Minibinder Design Against a Bacillota Flavodoxin Family Protein

The site on this flavodoxin family protein from Bacillota posed a problem of mixed chemistry. Bulky tryptophans sat on a helix beside loops carrying prolines, tyrosines and charged groups, so a 69-residue minibinder had to accommodate both rings and charges. All structures and binding outcomes here were predicted by computer, and none was measured.

Target sequence: MKTMIVREYNTVMLPDSYLLDLNTHQIKGCCGCWTCWWKTPGRCIHHDLDCFYHHYITAEKVTFYLTVSQGFISANLKTLFDRMIPLFLPYTNYGSGESMHDPRYERYPDIEIYYQDTFFNTAEKQIFEDYLQRTFYQFHSKTIHLTGETPGVRS

Starting binder: GRKKRELKRLAREIERDLENGNYSEEAKENFMMAQILLMAIPHSEFSEEEIKEFKATFRRVDKVLWELQ

A model of the two together, with the target as the first chain:
């Protein structure tokens, strides 16, 4: 089974999984050029995510280990999400009642998300989880599982 | 409207380029412009069948460009 891990903190690794560590891998911001849509389909001019794109679309499951930054997703994760557009076509559909880009590939991975649950109120936690659910639904994942983990504060 | 008529004109040129195997820089610019117009025009200006036809043409072009690189 092909698997992939995206993490913002150290965790136990599966053997032979591809790793993208958001703390050590510098991701350039999307420059809005849209070259990945019509000049070099599926490839970004930055090339810093070429391996990520390949492993993401060939993985059966991608597991995220996320931190919460000031009540929401981190800036690094947001940058990664902005850089996901090469995986899709420029055309949109509204079949779900939301605008989402058509898929470029025949399948996309199932998504499993673990996050360090540092929320102090339920409303903020719900907004965070809903955002991630909608995001990966728009990325064409069929299964999206989220688990909040109690931070290891009493070590 | 005017943008939709331009899109239809470009789509016909793209079909001819595909039939003739023309992947010149001018042909690629027409492909880019047609995609931009399809993204920019409100979807209410199209029937579902029109959208399907444009997307089918552009998916063929996308595949060809993907394979050429």
């Amino acid at each position: 089974m092909k698997t992939m891990i995206v993490r913002e903190y150290n965790t136990v690794m599966l053997p032979d999984s591809y790793l993208l560590d958001l703390n050590t891998h510098q991701i350039k911001g999307c420059c809005g050029c849209w070259t990945c849509w019509w000049k070099t389909p599926g490839r970004c001019i930055h090339h810093d995510l070429d391996c990520f794109y390949h492993h993401y679309i060939t993985a059966e499951k991608v597991t995220f280990y996320l931190t919460v930054s000031q009540g929401f997703i981190s800036a690094n994760l947001k940058t990664l999400f902005d850089r996901m557009i090469p995986l899709f076509l420029p055309y949109t559909n509204y079949g779900s009642g939301e605008s989402m880009h058509d898929p470029r590939y025949e399948r996309y991975p199932d998504i499993e998300i673990y996050y360090q649950d540092t929320f102090f109120n339920t409303a903020e936690k719900q907004i965070f989880e809903d955002y991630l659910q909608r995001t990966f639904y728009q990325f064409h994942s069929k299964t999206i599982h989220l688990t909040g983990e109690t931070p290891g504060v009493r070590s | 409207g005017r943008k939709k008529r331009e899109l239809k004109r470009l789509a016909r040129e793209i079909e001819r380029d595909l039939e003739n195997g023309n992947y010149s820089e001018e042909a690629k610019e027409n492909f880019m412009m047609a995609q931009i117009l399809l993204m920019a025009i409100p979807h209410s200006e199209f029937s579902e069948e029109e959208i399907k036809e444009f997307k089918a043409t552009f998916r063929r072009v996308d595949k060809v460009l993907w394979e050429l690189q």

Each design was made from the baseline, the best binder up to that point, and compared with it. Mutations always refer to the binder.

1. L38A+D62N+L65H altered helices 2 and 3. Leu38 had no steady contact, Asp62 touched the target's Leu89 and formed a salt bridge with its Arg104, and Leu65 rested on its Pro41. Per the model, the combination probably lowered affinity, and it was dropped. The variant could not be placed reliably, and no single mutation could be blamed.

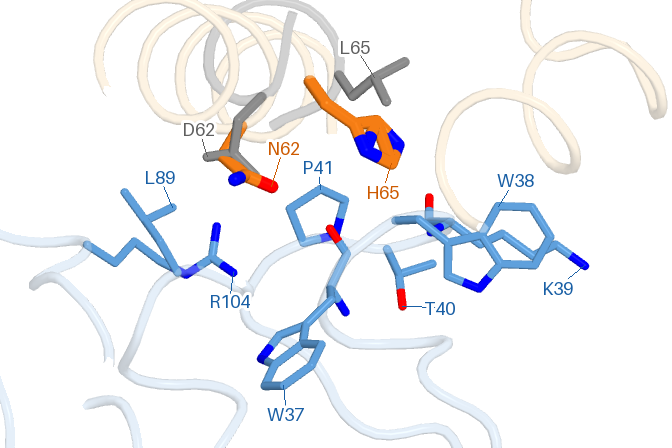
D62N and L65H near the target's Pro41, Leu89 and Arg104, with old side chains gray, new ones orange and target residues blue. The close-ups each come from a single predicted structure, whose polar contacts are dashed; the discussion ignores those that don't recur across predictions.

2. L65Q changed only the helix 3 leucine lying on the target's Pro41. The prediction was weaker binding, so leucine stayed. The new contacts were uncertain, but a polar amide was plausibly a poorer partner for proline's hydrocarbon ring.

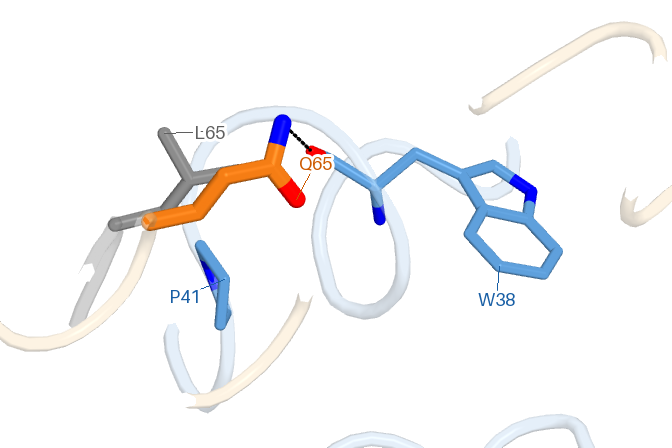
L65Q with the target's Trp38 and Pro41.

3. I36L rearranged a helix 2 side chain that touched the target's Trp38. The variant was expected to keep about the baseline's affinity and was not adopted. Leu36 made no lasting contact, suggesting that this touch on the tryptophan contributed little.

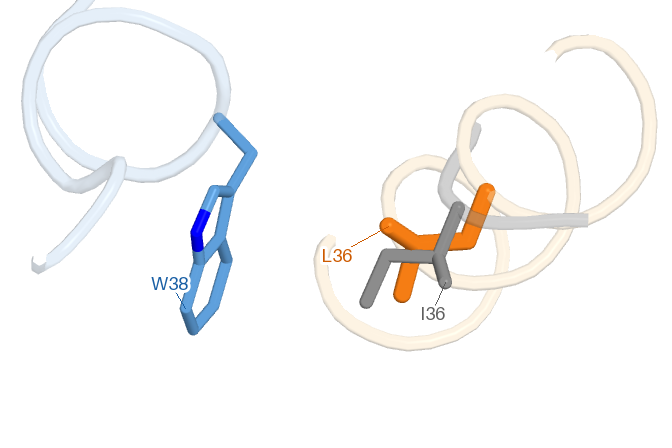
I36L beside the target's Trp38.

4. F31Y added a hydroxyl to a helix 2 ring that also lay against the target's Trp38. Computed binding moved in neither direction, and Phe31 remained. Without a dependable model of the complex, the hydroxyl's surroundings were unknown.

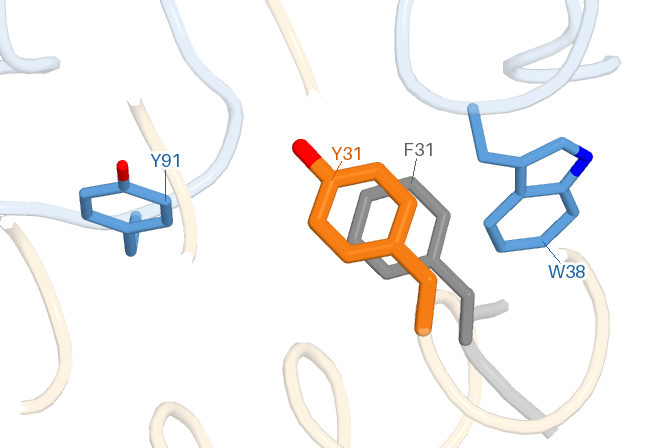
F31Y with the target's Trp38 and Tyr91.

5. K55G+F58W+R59L rebuilt part of helix 3. Lys55 and Phe58 touched the target's Tyr91, Arg59 touched its Leu89, and both basic residues formed salt bridges with its Asp102. Lys55 also hydrogen-bonded to the backbone of the target's Thr92. The model indicated lower affinity, and the set was discarded. No binding mode was trustworthy, though removing the partners of Asp102 was one possible cause.

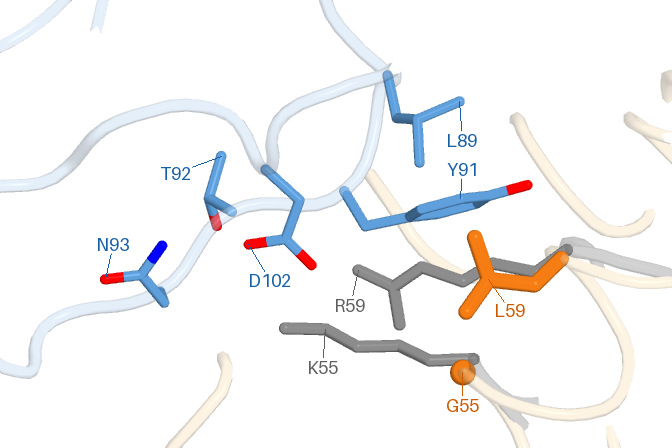
R59L and K55G, laid onto the earlier design's pose, near the target's Leu89, Tyr91, Thr92 and Asp102.

6. I36F put an aromatic ring where isoleucine met the target's Trp38. Predicted binding was flat, and the baseline stood. The ring's position was unresolved, but the results for leucine and phenylalanine suggested a site tolerant of different hydrophobic shapes.

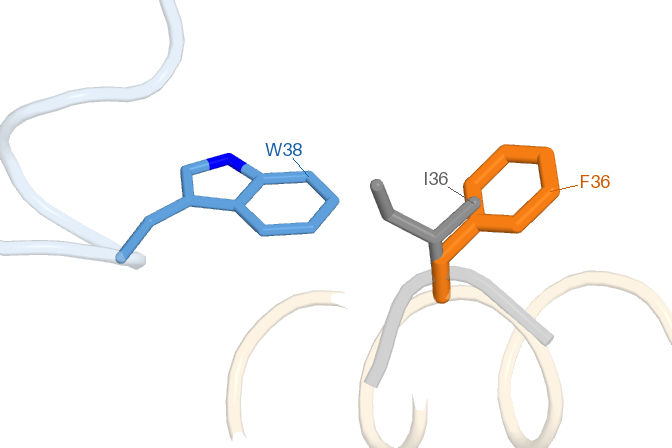
I36F beside the target's Trp38.

7. Q69Y replaced the binder's final residue, which touched the target's Thr40 and Arg43 and hydrogen-bonded to the backbone of its Pro41. The variant was expected to lose affinity and was set aside. Its placement was unreliable, although tyrosine may have been too bulky to preserve that arrangement.

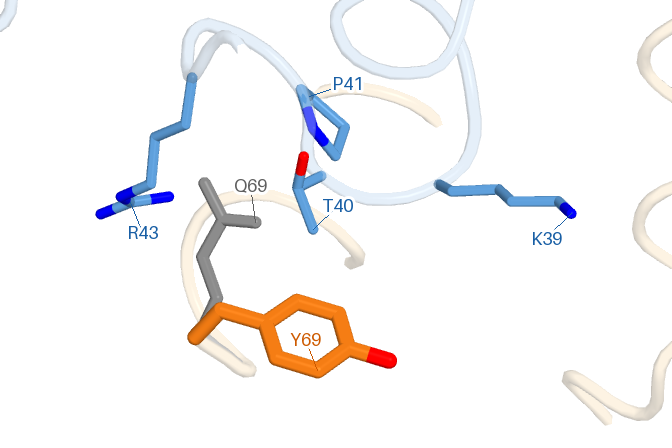
Q69Y near the target's Thr40, Pro41 and Arg43.

8. K55S shortened the lysine that reached the target's Tyr91, Thr92 and Asp102. Computed binding went down, so Lys55 stayed. No clear complex emerged, but serine lacked both the reach and the charge that those interactions probably required.

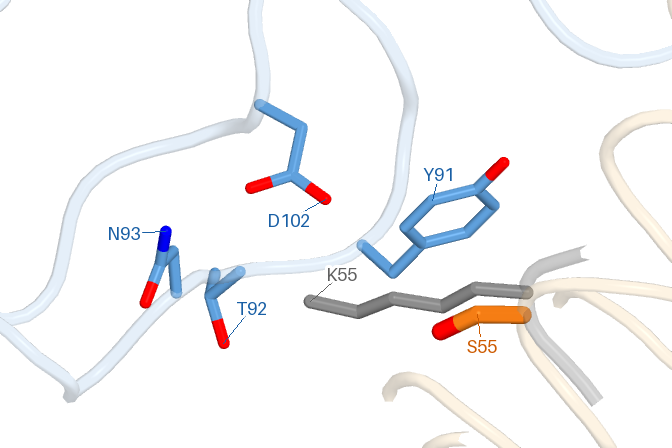
K55S with the target's Tyr91, Thr92 and Asp102.

9. Q35I exchanged a helix 2 amide, lying against the target's Pro90 and Tyr91, for a branched hydrocarbon. The model pointed to much higher affinity, and this became the baseline. Ile35 met the target's Trp38 and Pro90, while the binder's Glu25 gained a salt bridge with the target's Lys39. A nonpolar side chain probably suited these rings better than an amide that had to shed water to lie there.

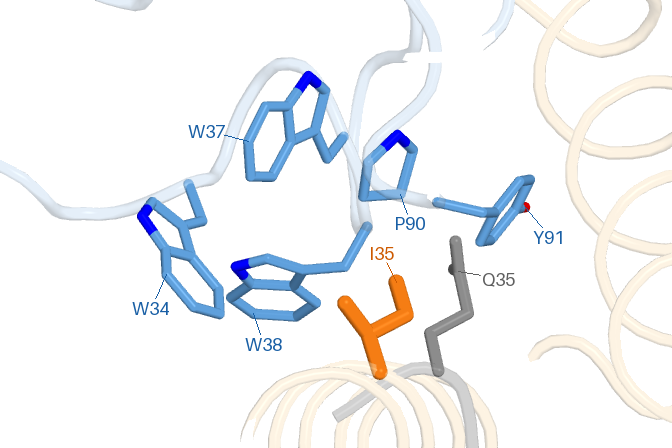
Q35I among the target's Trp34, Trp37, Trp38, Pro90 and Tyr91.

10. K55T placed a short, branched alcohol where lysine engaged the target's Tyr91, Thr92 and Asp102. Predicted binding fell sharply, and the mutation was rejected. The geometry was uncertain, but threonine presumably shared serine's shortcomings.

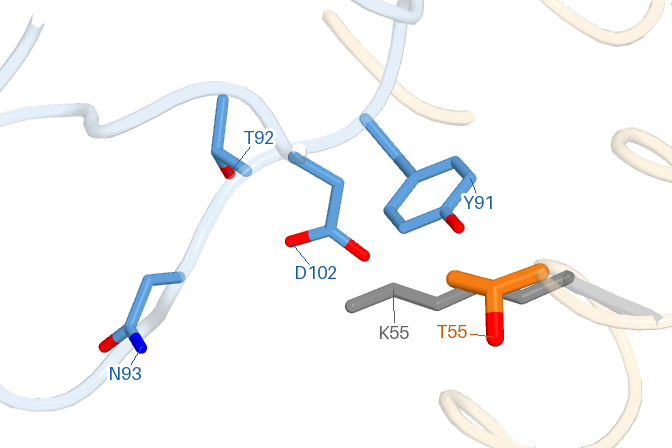
K55T with the target's Tyr91, Thr92 and Asp102.

11. M32Q+H43V+K55F changed the helix 2 methionine on the target's Trp38, the loop histidine on its Tyr94, and the lysine paired with its Asp102. The variant was expected to lose much affinity and went no further. It could not be positioned with confidence. Losing Lys55 might have sufficed, but the effects were inseparable.

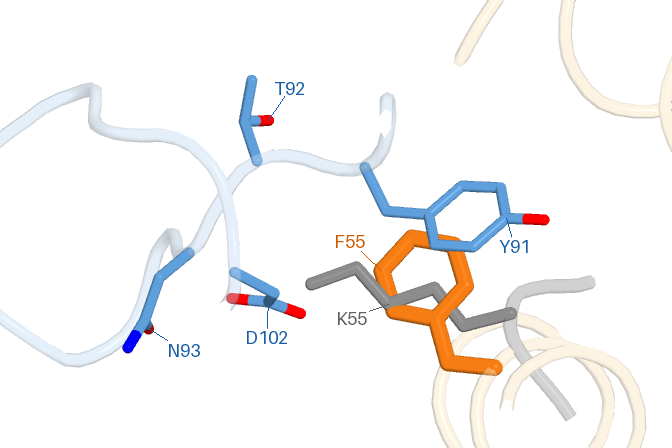
K55F near the target's Tyr91, Thr92 and Asp102.

12. E25D+K55Q+Q69D altered Glu25 and Lys55, salt-bridged to the target's Lys39 and Asp102 respectively, and Gln69, which met its Thr40 and Pro41 backbone. Computed binding dropped steeply, and the baseline held. With no reliable structure and several polar interactions at stake, the cause remained open.

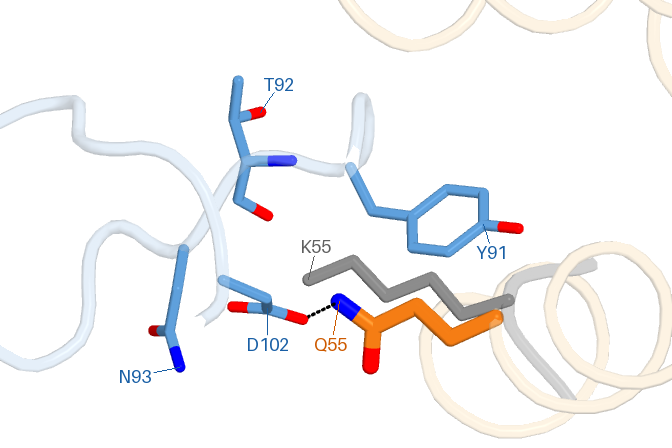
K55Q near the target's Tyr91, Thr92 and Asp102.

13. R59I replaced a helix 3 arginine whose steady contact in this baseline was the target's Leu89. According to the model, affinity probably declined, so arginine was retained. Ile59 still touched Leu89, and the contacts did not explain the loss. Positive charge near the target's Asp102 may have helped even without a persistent salt bridge.

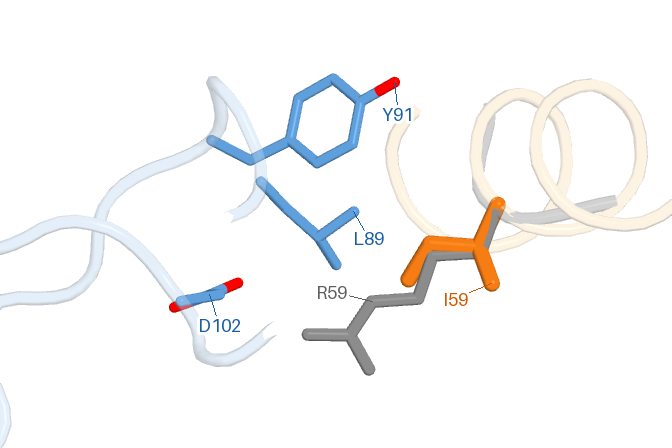
R59I with the target's Leu89, Tyr91 and Asp102.

14. F58L trimmed the helix 3 side chain resting on the target's Tyr91. The prediction was stronger binding, and the mutation entered the baseline. Leu58 kept that contact, and the binder's Leu38 joined it on Tyr91. The binder's Arg59 now touched the target's Arg104, while its Met39 left the target's Trp37. The smaller residue may have let the helices settle more closely around the tyrosine.

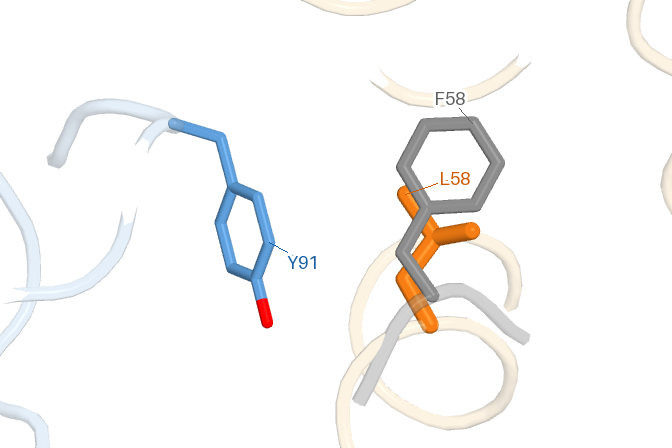
F58L against the target's Tyr91.

15. K55Y substituted a large, neutral ring for the lysine contacting the target's Tyr91, Thr92 and Asp102. A large loss of affinity was expected, and the variant was dropped. Tyr55 preserved the Tyr91 contact and the Thr92 backbone hydrogen bond but lacked the salt bridge, which implicated lysine's charge. The binder's Arg59 shifted from the target's Arg104 to Asp102, and Leu58 gained a backbone hydrogen bond to Tyr91, apparently without compensating.

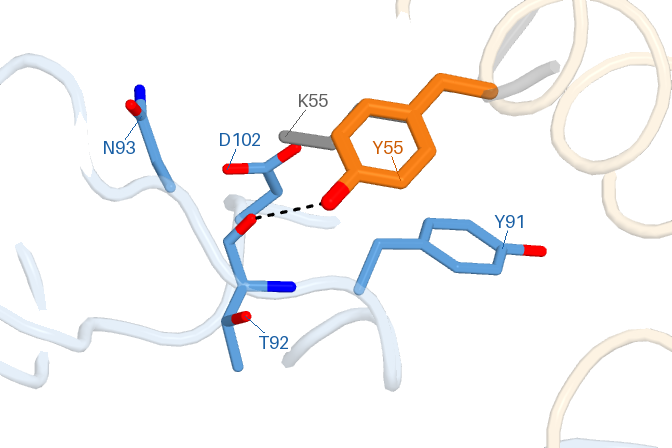
K55Y with the target's Tyr91, Thr92 and Asp102.

16. I35M lengthened the helix 2 residue touching the target's Trp38 and Pro90. Computed binding rose, and methionine was carried forward. Met35 kept those contacts and reached the target's Trp37 and Tyr91, probably because its flexible, unbranched chain could follow the ring faces. The binder's Met39 and Asp62 regained the target's Trp37 and Leu89 respectively, while its Lys28 left Trp38 and its Arg59 eased away from the like-charged Arg104.

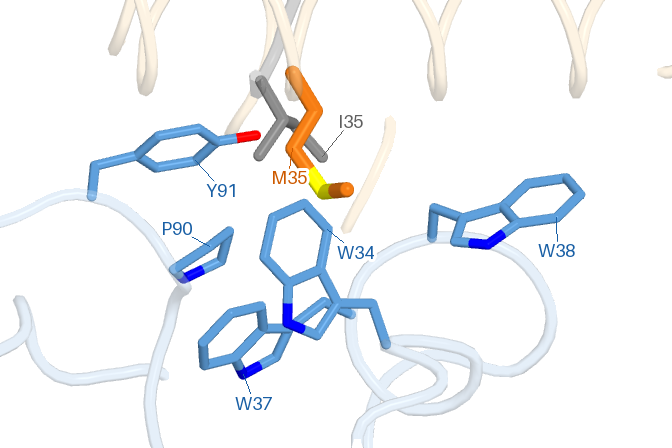
I35M among the target's Trp34, Trp37, Trp38, Pro90 and Tyr91.

17. M32F+M39Y+K55S replaced Met32 on the target's Trp38, Met39 on its Trp34, Trp37 and Pro90, and Lys55 at its Asp102. The model suggested far lower affinity, and none was kept. The complex was poorly defined. Since K55S had already scored poorly alone, the aromatic substitutions could not be judged.

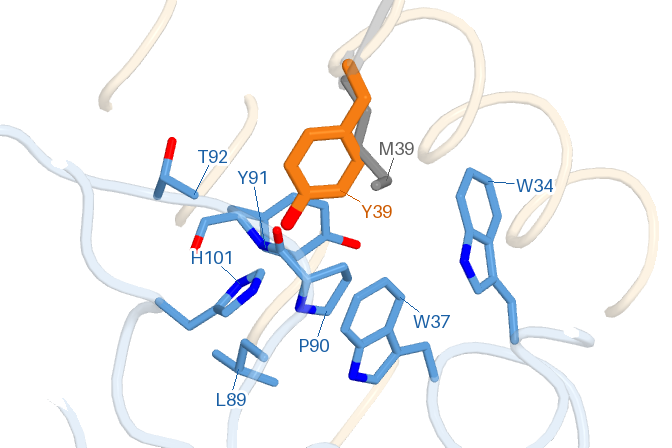
M39Y, laid onto the earlier design's pose, near the target's Trp34, Trp37 and Pro90.

18. M32L exchanged one hydrophobic side chain for another against the target's Trp38. Predicted binding was about level, leaving the baseline unchanged. Leu32 kept the contact and the binder's Lys28 returned to Trp38, while its Met39 lost the target's Trp37. Either residue seemed adequate to cover the indole.

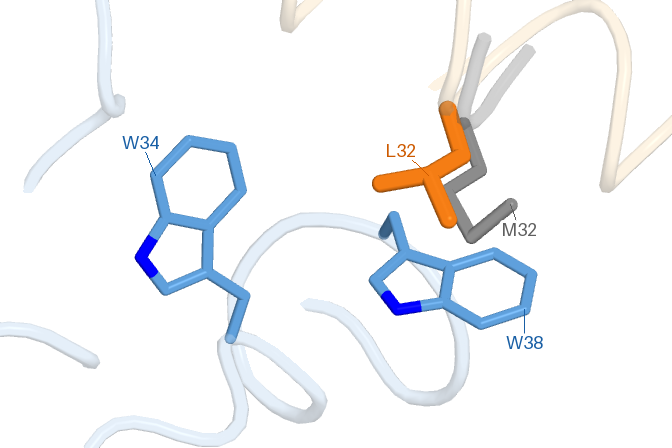
M32L with the target's Trp34 and Trp38.

19. K28Q+M32L+I51E changed Lys28, which grazed the target's Trp38, Met32, which lay against it, and Ile51 in helix 3, which had no regular contact. The variant was expected to gain affinity and became the baseline. Leu32 stayed on Trp38, Gln28 brushed the target's Trp38 and Lys39, and Glu51 brushed its Thr92, to which the binder's His43 gained a hydrogen bond. Removing a positive charge near Lys39 may have helped. M32L alone had been neutral, but no individual mutation could be credited.

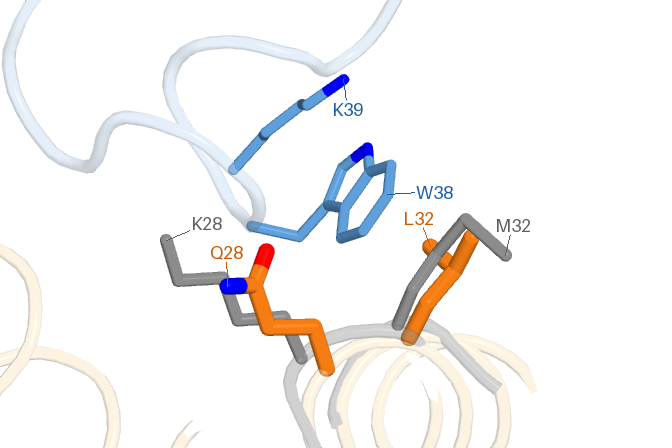
M32L and K28Q beside the target's Trp38 and Lys39.

Design 19 was the best overall, carrying K28Q+M32L+Q35M+I51E+F58L relative to the start. Its predicted binding was far stronger, and its interface was modelled with confidence.

Final binder: GRKKRELKRLAREIERDLENGNYSEEAQENFLMAMILLMAIPHSEFSEEEEKEFKATLRRVDKVLWELQ

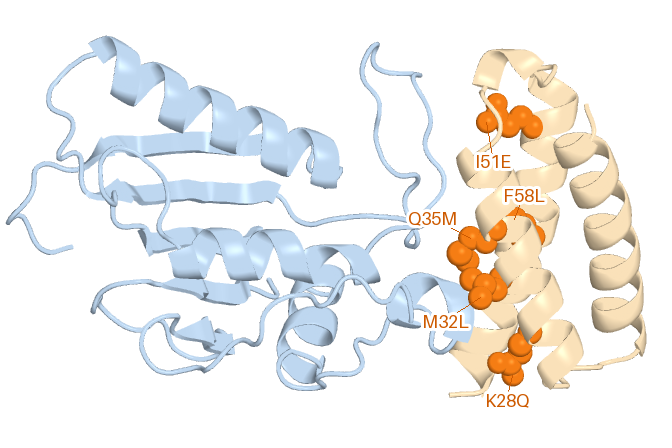
The final complex, with the target pale blue, the binder pale orange and side chains that differ from the start as orange spheres.

The predictions favored a nonpolar helix 2 face over the target's Trp34, Trp37, Trp38 and Pro90. Binder position 35 did best with methionine, then isoleucine, then glutamine. Phe31, Leu32 and Met39 completed this face, and positions 31, 32 and 36 tolerated conservative changes. Against the target's Tyr91, leucine was preferred to phenylalanine at binder position 58.

Around those rings, the predictions favored particular polar partners, above all the binder's Lys55, whose long, charged side chain reached the target's Tyr91, Thr92 and Asp102. Every design lacking it fared worse. The binder's Arg59 also paired with Asp102 and its Asp62 with Arg104, though Asp62 was never changed alone. At the target's Pro41, the model preferred the binder's Leu65 and the backbone hydrogen bond from Gln69. The substitutions to avoid, by these predictions, were neutral residues at binder position 55, isoleucine at 59, glutamine at 65 and tyrosine at 69.